The starting design is an 88-residue minibinder that lays a four-stranded sheet against its target, large ribosomal subunit protein bL17.

Target: MRHGHGLRKLNRSSSHRLAMLQNMMNSLIEHEVIKTTLPKAKELRRVIEPMITLAKQDSVANRRLAFNRLRERASVTKLFNVLGPHFRLRPGGYTRILKMGFRVGDNAPMALVELVDRPGVATEENNSASAEQ

Starting design: MSLEELQRLVNEGARRLRERGYDAEGVLDREDGTLSFIVTFPDEGEYYILVRIRDGKLFIKVFRQPGFKFNEERARQLRRDVEEVLNQ

Backbone model:
Amino acid sequence: MRHGHGLRKLNRSSSHRLAMLQNMMNSLIEHEVIKTTLPKAKELRRVIEPMITLAKQDSVANRRLAFNRLRERASVTKLFNVLGPHFRLRPGGYTRILKMGFRVGDNAPMALVELVDRPGVATEENNSASAEQ
Amino acid sequence: MSLEELQRLVNEGARRLRERGYDAEGVLDREDGTLSFIVTFPDEGEYYILVRIRDGKLFIKVFRQPGFKFNEERARQLRRDVEEVLNQ
């Protein structure tokens, strides 16, 4: 059960954490991949997947809801014009978290968060196995 | 392909990339089955090369660390080298 009710010392830094998650969501929408710590990757997944689900129903109300969370019009445009339609038939699981070992120095567990079924940057029809059919 | 075979493949791929002069690490995601190679260039950050094997074929995606300009020539070189070391 959450300790938030009744405790005065709760969550004073929540606006900083919200800004971090917002930046990560915008980066993931733009680049379709982000490298971060494993705990942050899990937090990012938790917030970005509802955003993609929202984008499956393109409406003025839903675009306003997305903008209120993302605060970047380019991200909202891509989310609704590209990502929502791309994932329309997928019931969920739009992201994949891939474990990437540990960061030198503080040994933090690292991960990539990628959007599934996307071609990636610089991938074209000329992939390395061009005869894959 | 079994997880044991995939683990050997990612380990050998990374070793062969290092023999070619790359600063490379390889990681297998055992739940997803994706082989990931992280190749670091001192002045350019990281490239992530994700490899999935389906029906005996390699599906390779190359990503540049966000915040760096994508170099298409380097990405093509990395894709080719990763394909070669995994097909040896």

The sheet covers the target's nonpolar V33, L98, M100 and L112, with salt bridges to its K35, R96 and E114. The binder's fourth strand and following loop meet a target loop at R118 to T123. All structures and outcomes here are computed, not measured. Each variant is made from, and compared with, the best design so far, called the incumbent.

## Positions 52 and 83

The substitutions are R to N at position 52 and E to Q at position 83. Binder R52 pairs with target E114 but lies near the like-charged R96; binder E83 has no steady contact. The variant's predicted grip is about the same as before. N52 hydrogen-bonds to target R96, perhaps offsetting the lost salt bridge. The starting design stays.

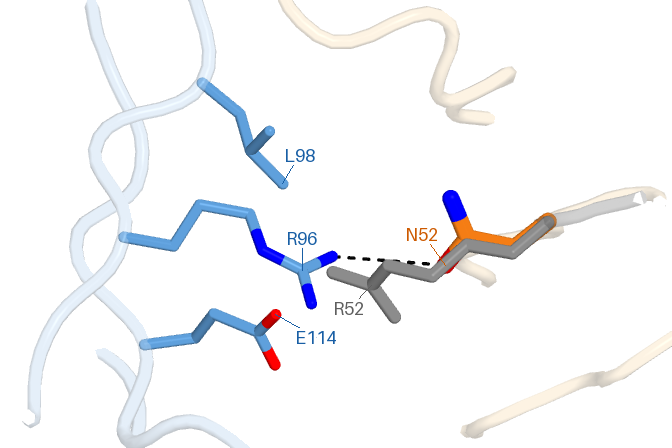
R to N at position 52, old side chain gray and new orange, with target R96, L98 and E114 in blue. These views use one predicted model apiece and draw its polar contacts as dashes; the discussion ignores those that don't recur across predictions.

## Positions 61 and 70

This variant combines K to E at position 61 with F to K at position 70. Binder K61 engages target E114 and the R118 backbone, while F70 rests on target V121. Together they produce a large loss in predicted binding, and no reliable pose emerges. Charge repulsion and lost nonpolar contact could both contribute.

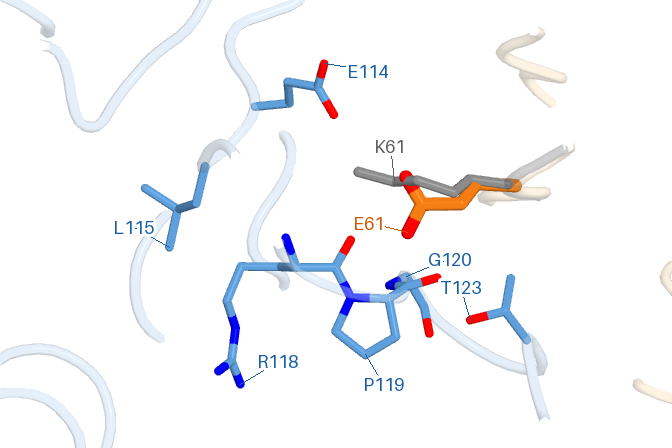
K to E at position 61, laid onto the earlier pose, with target E114, R118 and P119.

## Position 70

Next is F to M at position 70, replacing the ring against target V121. Predicted affinity holds, and the incumbent stays. M70 only grazes target A122, suggesting that an aromatic ring is dispensable here.

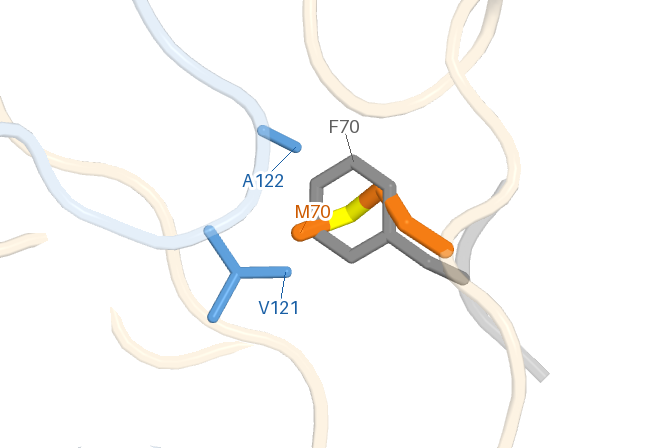
F to M at position 70, with target V121 and A122.

## Positions 48 and 70

Y to F at position 48 accompanies F to L at position 70. The tyrosine lies against target K35 and L112, the phenylalanine against V121. The modelled grip is looser. With the pose uncertain, contacts cannot show whether the missing hydroxyl or the shorter leucine matters.

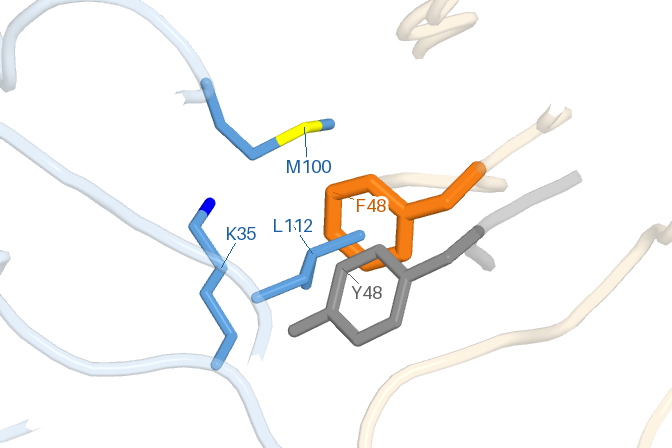
Y to F at position 48, with target K35, M100 and L112.

## Position 36

S to I at position 36 replaces a small polar residue on the second strand, touching target M100. It produces a gain in predicted binding, and the variant becomes the incumbent. I36 contacts target L98. Isoleucine favors strands and probably suits this greasy patch better than serine does.

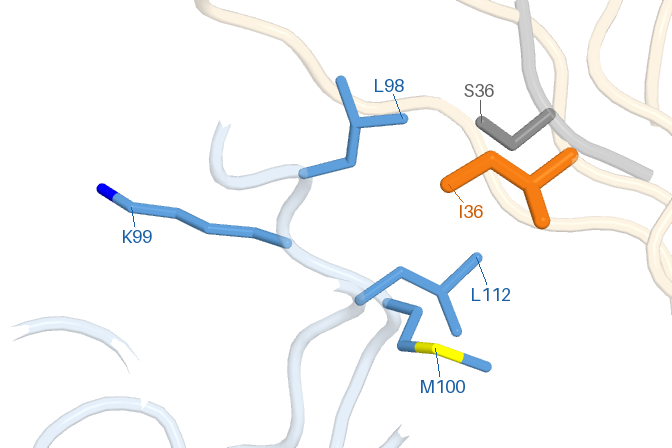
S to I at position 36, with target L98, M100 and L112.

## Position 29

D to P at position 29 alters a first-strand residue that touches target L98 and hydrogen-bonds to the K99 backbone. Predicted affinity falls sharply. P29 still meets L98, but the hydrogen bond disappears and the binder shifts. Proline's side chain cannot make that bond and may also distort the strand.

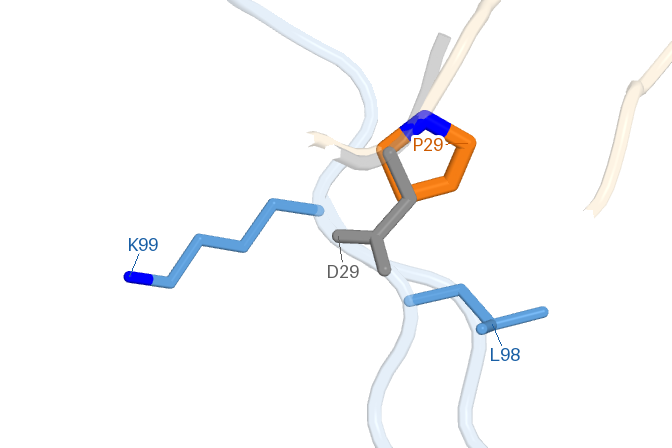
D to P at position 29, with target L98 and K99.

## Positions 31 and 52

E to Q at position 31 joins R to N at position 52. The old residues form salt bridges with target K99 and E114, respectively. The predicted grip is far looser. Both bridges vanish, N52 only brushes target R96, and binder I36 leaves target L98. N52 was tolerated earlier, so the cost may come from Q31 or from losing both bridges together.

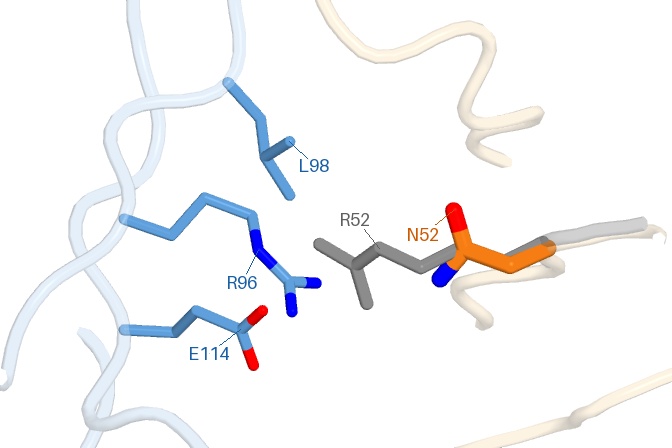
R to N at position 52, with target R96, L98 and E114.

## Position 34

T to L at position 34 changes a second-strand residue resting on target L98. It produces a large loss in predicted binding. No dependable pose is available to explain this, though leucine may be too bulky or support the strand less well than threonine.

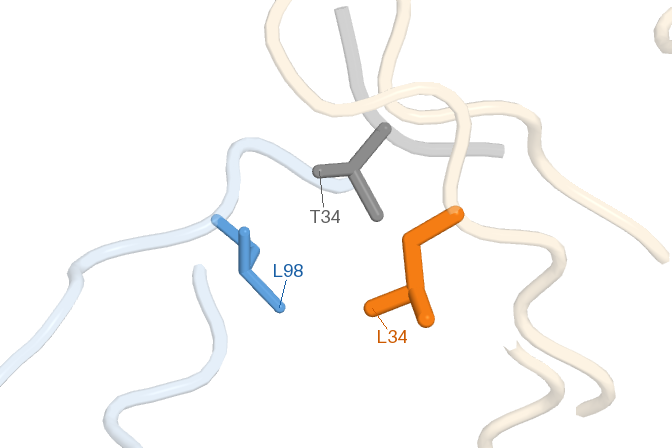
T to L at position 34, with target L98.

## Position 70

F to L at position 70 now comes alone; the incumbent's ring touches target V121 and A122. Predicted affinity falls. L70 scarcely reaches V121, and the pose moves. Since methionine was tolerated, leucine's shorter, branched shape may be the difficulty.

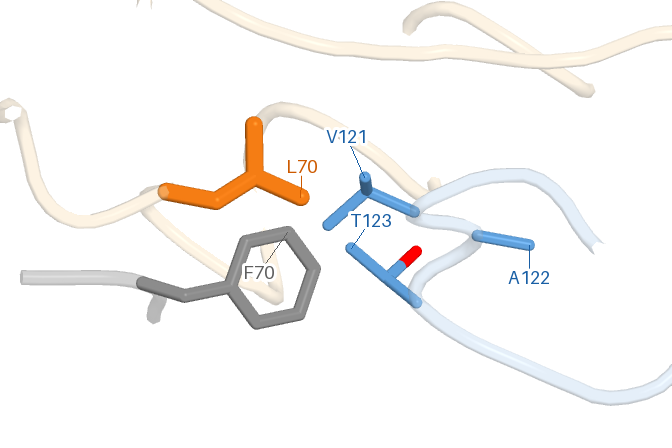
F to L at position 70, with target V121, A122 and T123.

## Position 36

I to M at position 36 lengthens the side chain against target L98. The modelled grip is essentially unchanged, so I36 stays. M36 reaches both target L98 and M100, suggesting that this patch accepts more than one nonpolar shape.

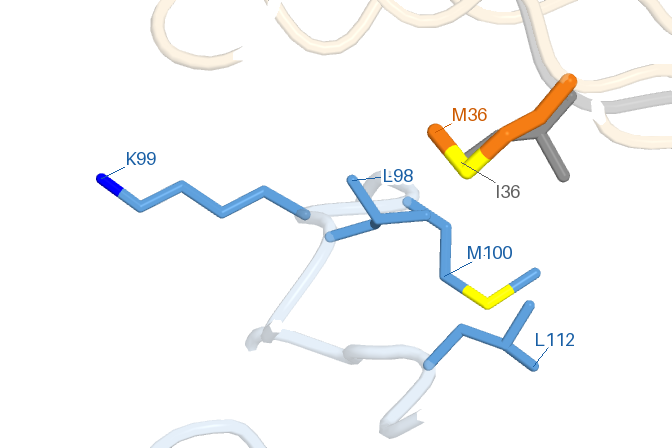
I to M at position 36, with target L98, M100 and L112.

## Position 29

D to H at position 29 again replaces the aspartate contacting target L98 and the K99 backbone. It produces a large loss in computed binding and leaves the pose unresolved. With proline also costly, aspartate's compact, hydrogen-bond-accepting side chain looks important.

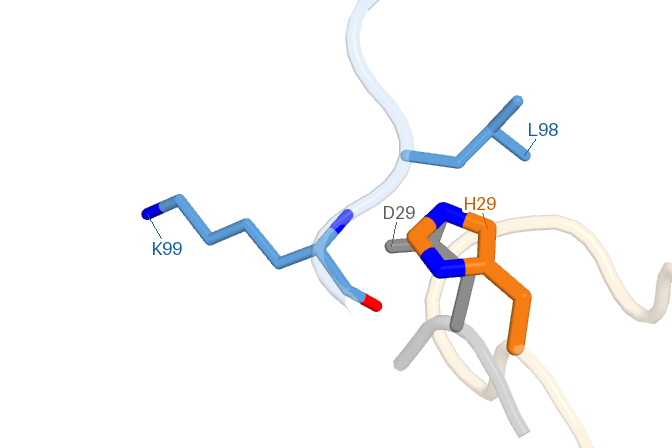
D to H at position 29, with target L98 and K99.

## Positions 76 and 79

R to M at position 76 and R to S at position 79 alter the binder's second helix, where the arginines skim target A122, T123 and N127. Predicted affinity holds, and neither substitution is kept. Neither new residue makes steady contact, so these positions seem peripheral.

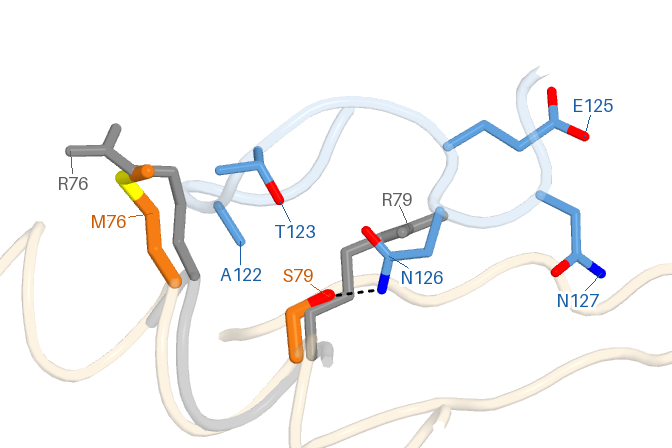
R to M at position 76 and R to S at position 79, with target A122, T123 and N127.

## Position 63

F to Y at position 63 adds a hydroxyl to a fourth-strand ring lying on target V33 and G120. The predicted grip is far tighter, making this the incumbent. Y63 keeps those contacts and also touches and hydrogen-bonds to target E114. The likely advantage is gaining a polar partner without giving up the ring's packing.

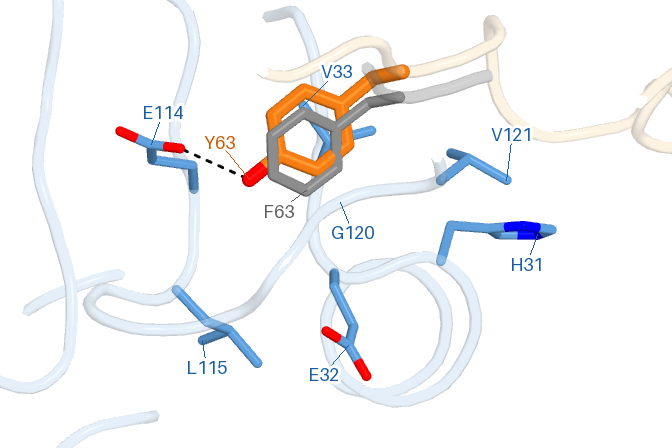
F to Y at position 63, with target V33, E114 and G120.

## Position 59

F to S at position 59 removes a fourth-strand ring with no steady target contact. It produces no net change in predicted binding and is not carried forward. S59 is likewise unengaged, which probably explains the indifference.

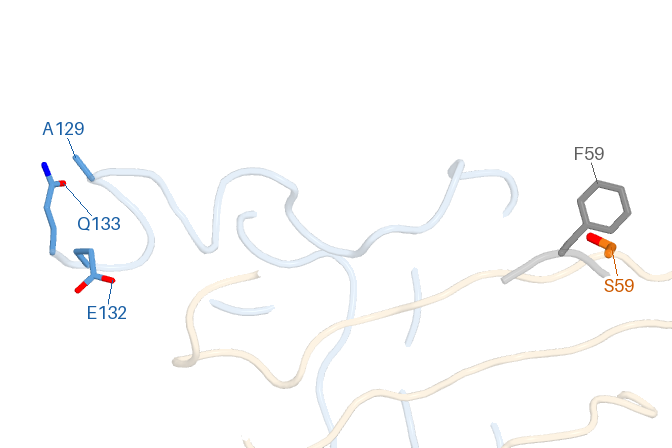
F to S at position 59, with target A129, E132 and Q133.

## Position 61

K to E at position 61, now alone, reverses the charge on a residue contacting target E114, P119 and the R118 backbone. Predicted affinity falls steeply. E61 sits near the like-charged E114, the pose shifts, and binder Y63 loses packing against target E114 and G120. Turning attraction into repulsion is the likely cause.

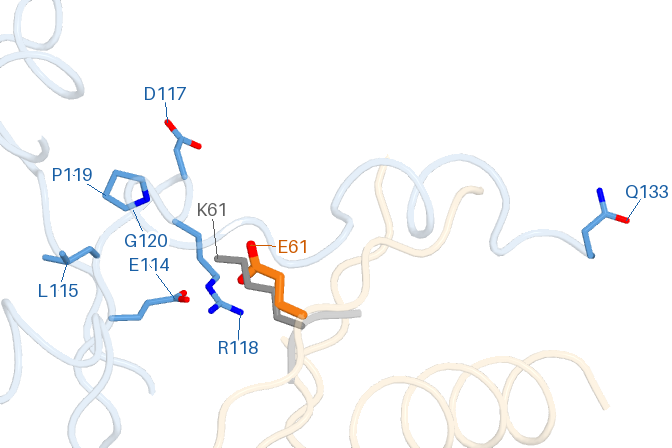
K to E at position 61, with target E114, R118 and P119.

## Positions 27 and 70

V to Y at position 27 comes with F to M at position 70. The valine touches target M100, and the phenylalanine target V121. The predicted grip is tighter, and both substitutions enter the incumbent. Y27 spans target M100 and G101, while M70 meets target V121 and A122. M70 was neutral earlier, hinting at a role for tyrosine's reach, but no variant isolates Y27.

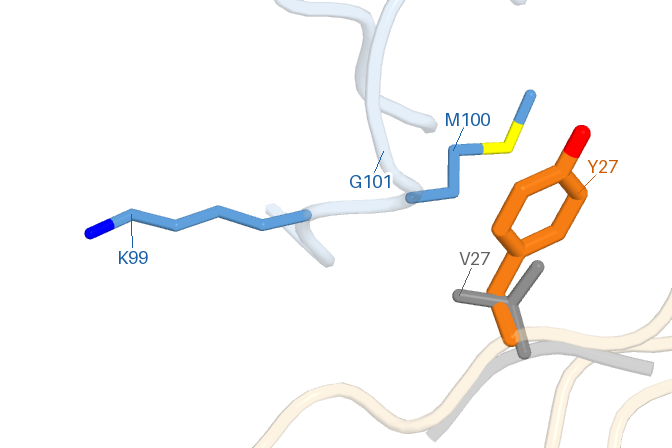
V to Y at position 27, with target K99, M100 and G101.

## Position 66

P to K at position 66 changes a loop residue nestled against target H31 and V33. It produces a loss in predicted binding. K66 touches target S27 and H31 but not V33, and binder Y63 loses target G120. Proline's rigidity may help seat this region.

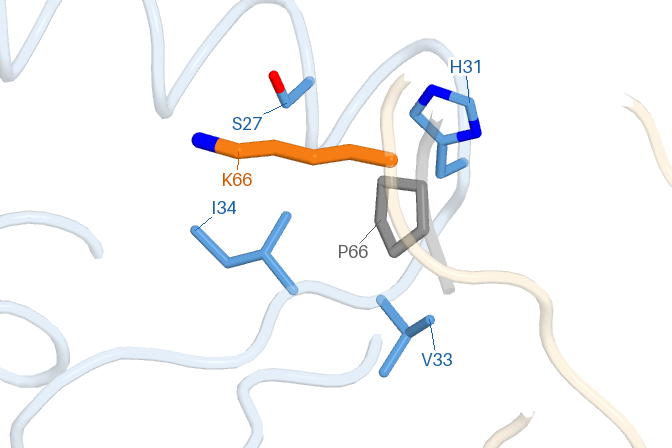
P to K at position 66, with target S27, H31 and V33.

## What the target wants

The best design overall carries Y27, I36, Y63 and M70 and is predicted to bind far better than the start.

Final design: MSLEELQRLVNEGARRLRERGYDAEGYLDREDGTLIFIVTFPDEGEYYILVRIRDGKLFIKVYRQPGFKMNEERARQLRRDVEEVLNQ

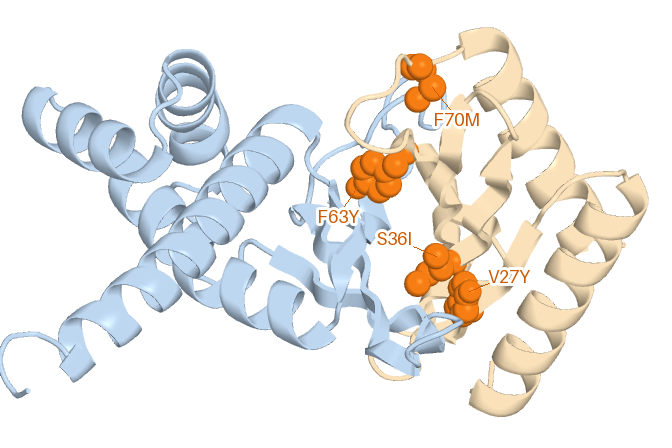
The final complex, target pale blue and binder pale orange, with side chains that differ from the start as orange spheres.

The predictions favor nonpolar cover over target L98 and M100, with isoleucine or methionine at binder position 36. Beside that patch, they favor keeping the binder's compact T34 and its D29, which hydrogen-bonds to the target backbone. Target E114 is best served by a positive charge at binder position 61 and a tyrosine at 63. Toward the edges, the models prefer binder P66 and the pairing of Y27 with M70, while positions 59, 76, 79 and 83 appear tolerant.

The predictions argue against an acid at binder position 61, proline or histidine at 29, leucine at 34 or 70, lysine at 66, and removing the salt bridges at 31 and 52 together.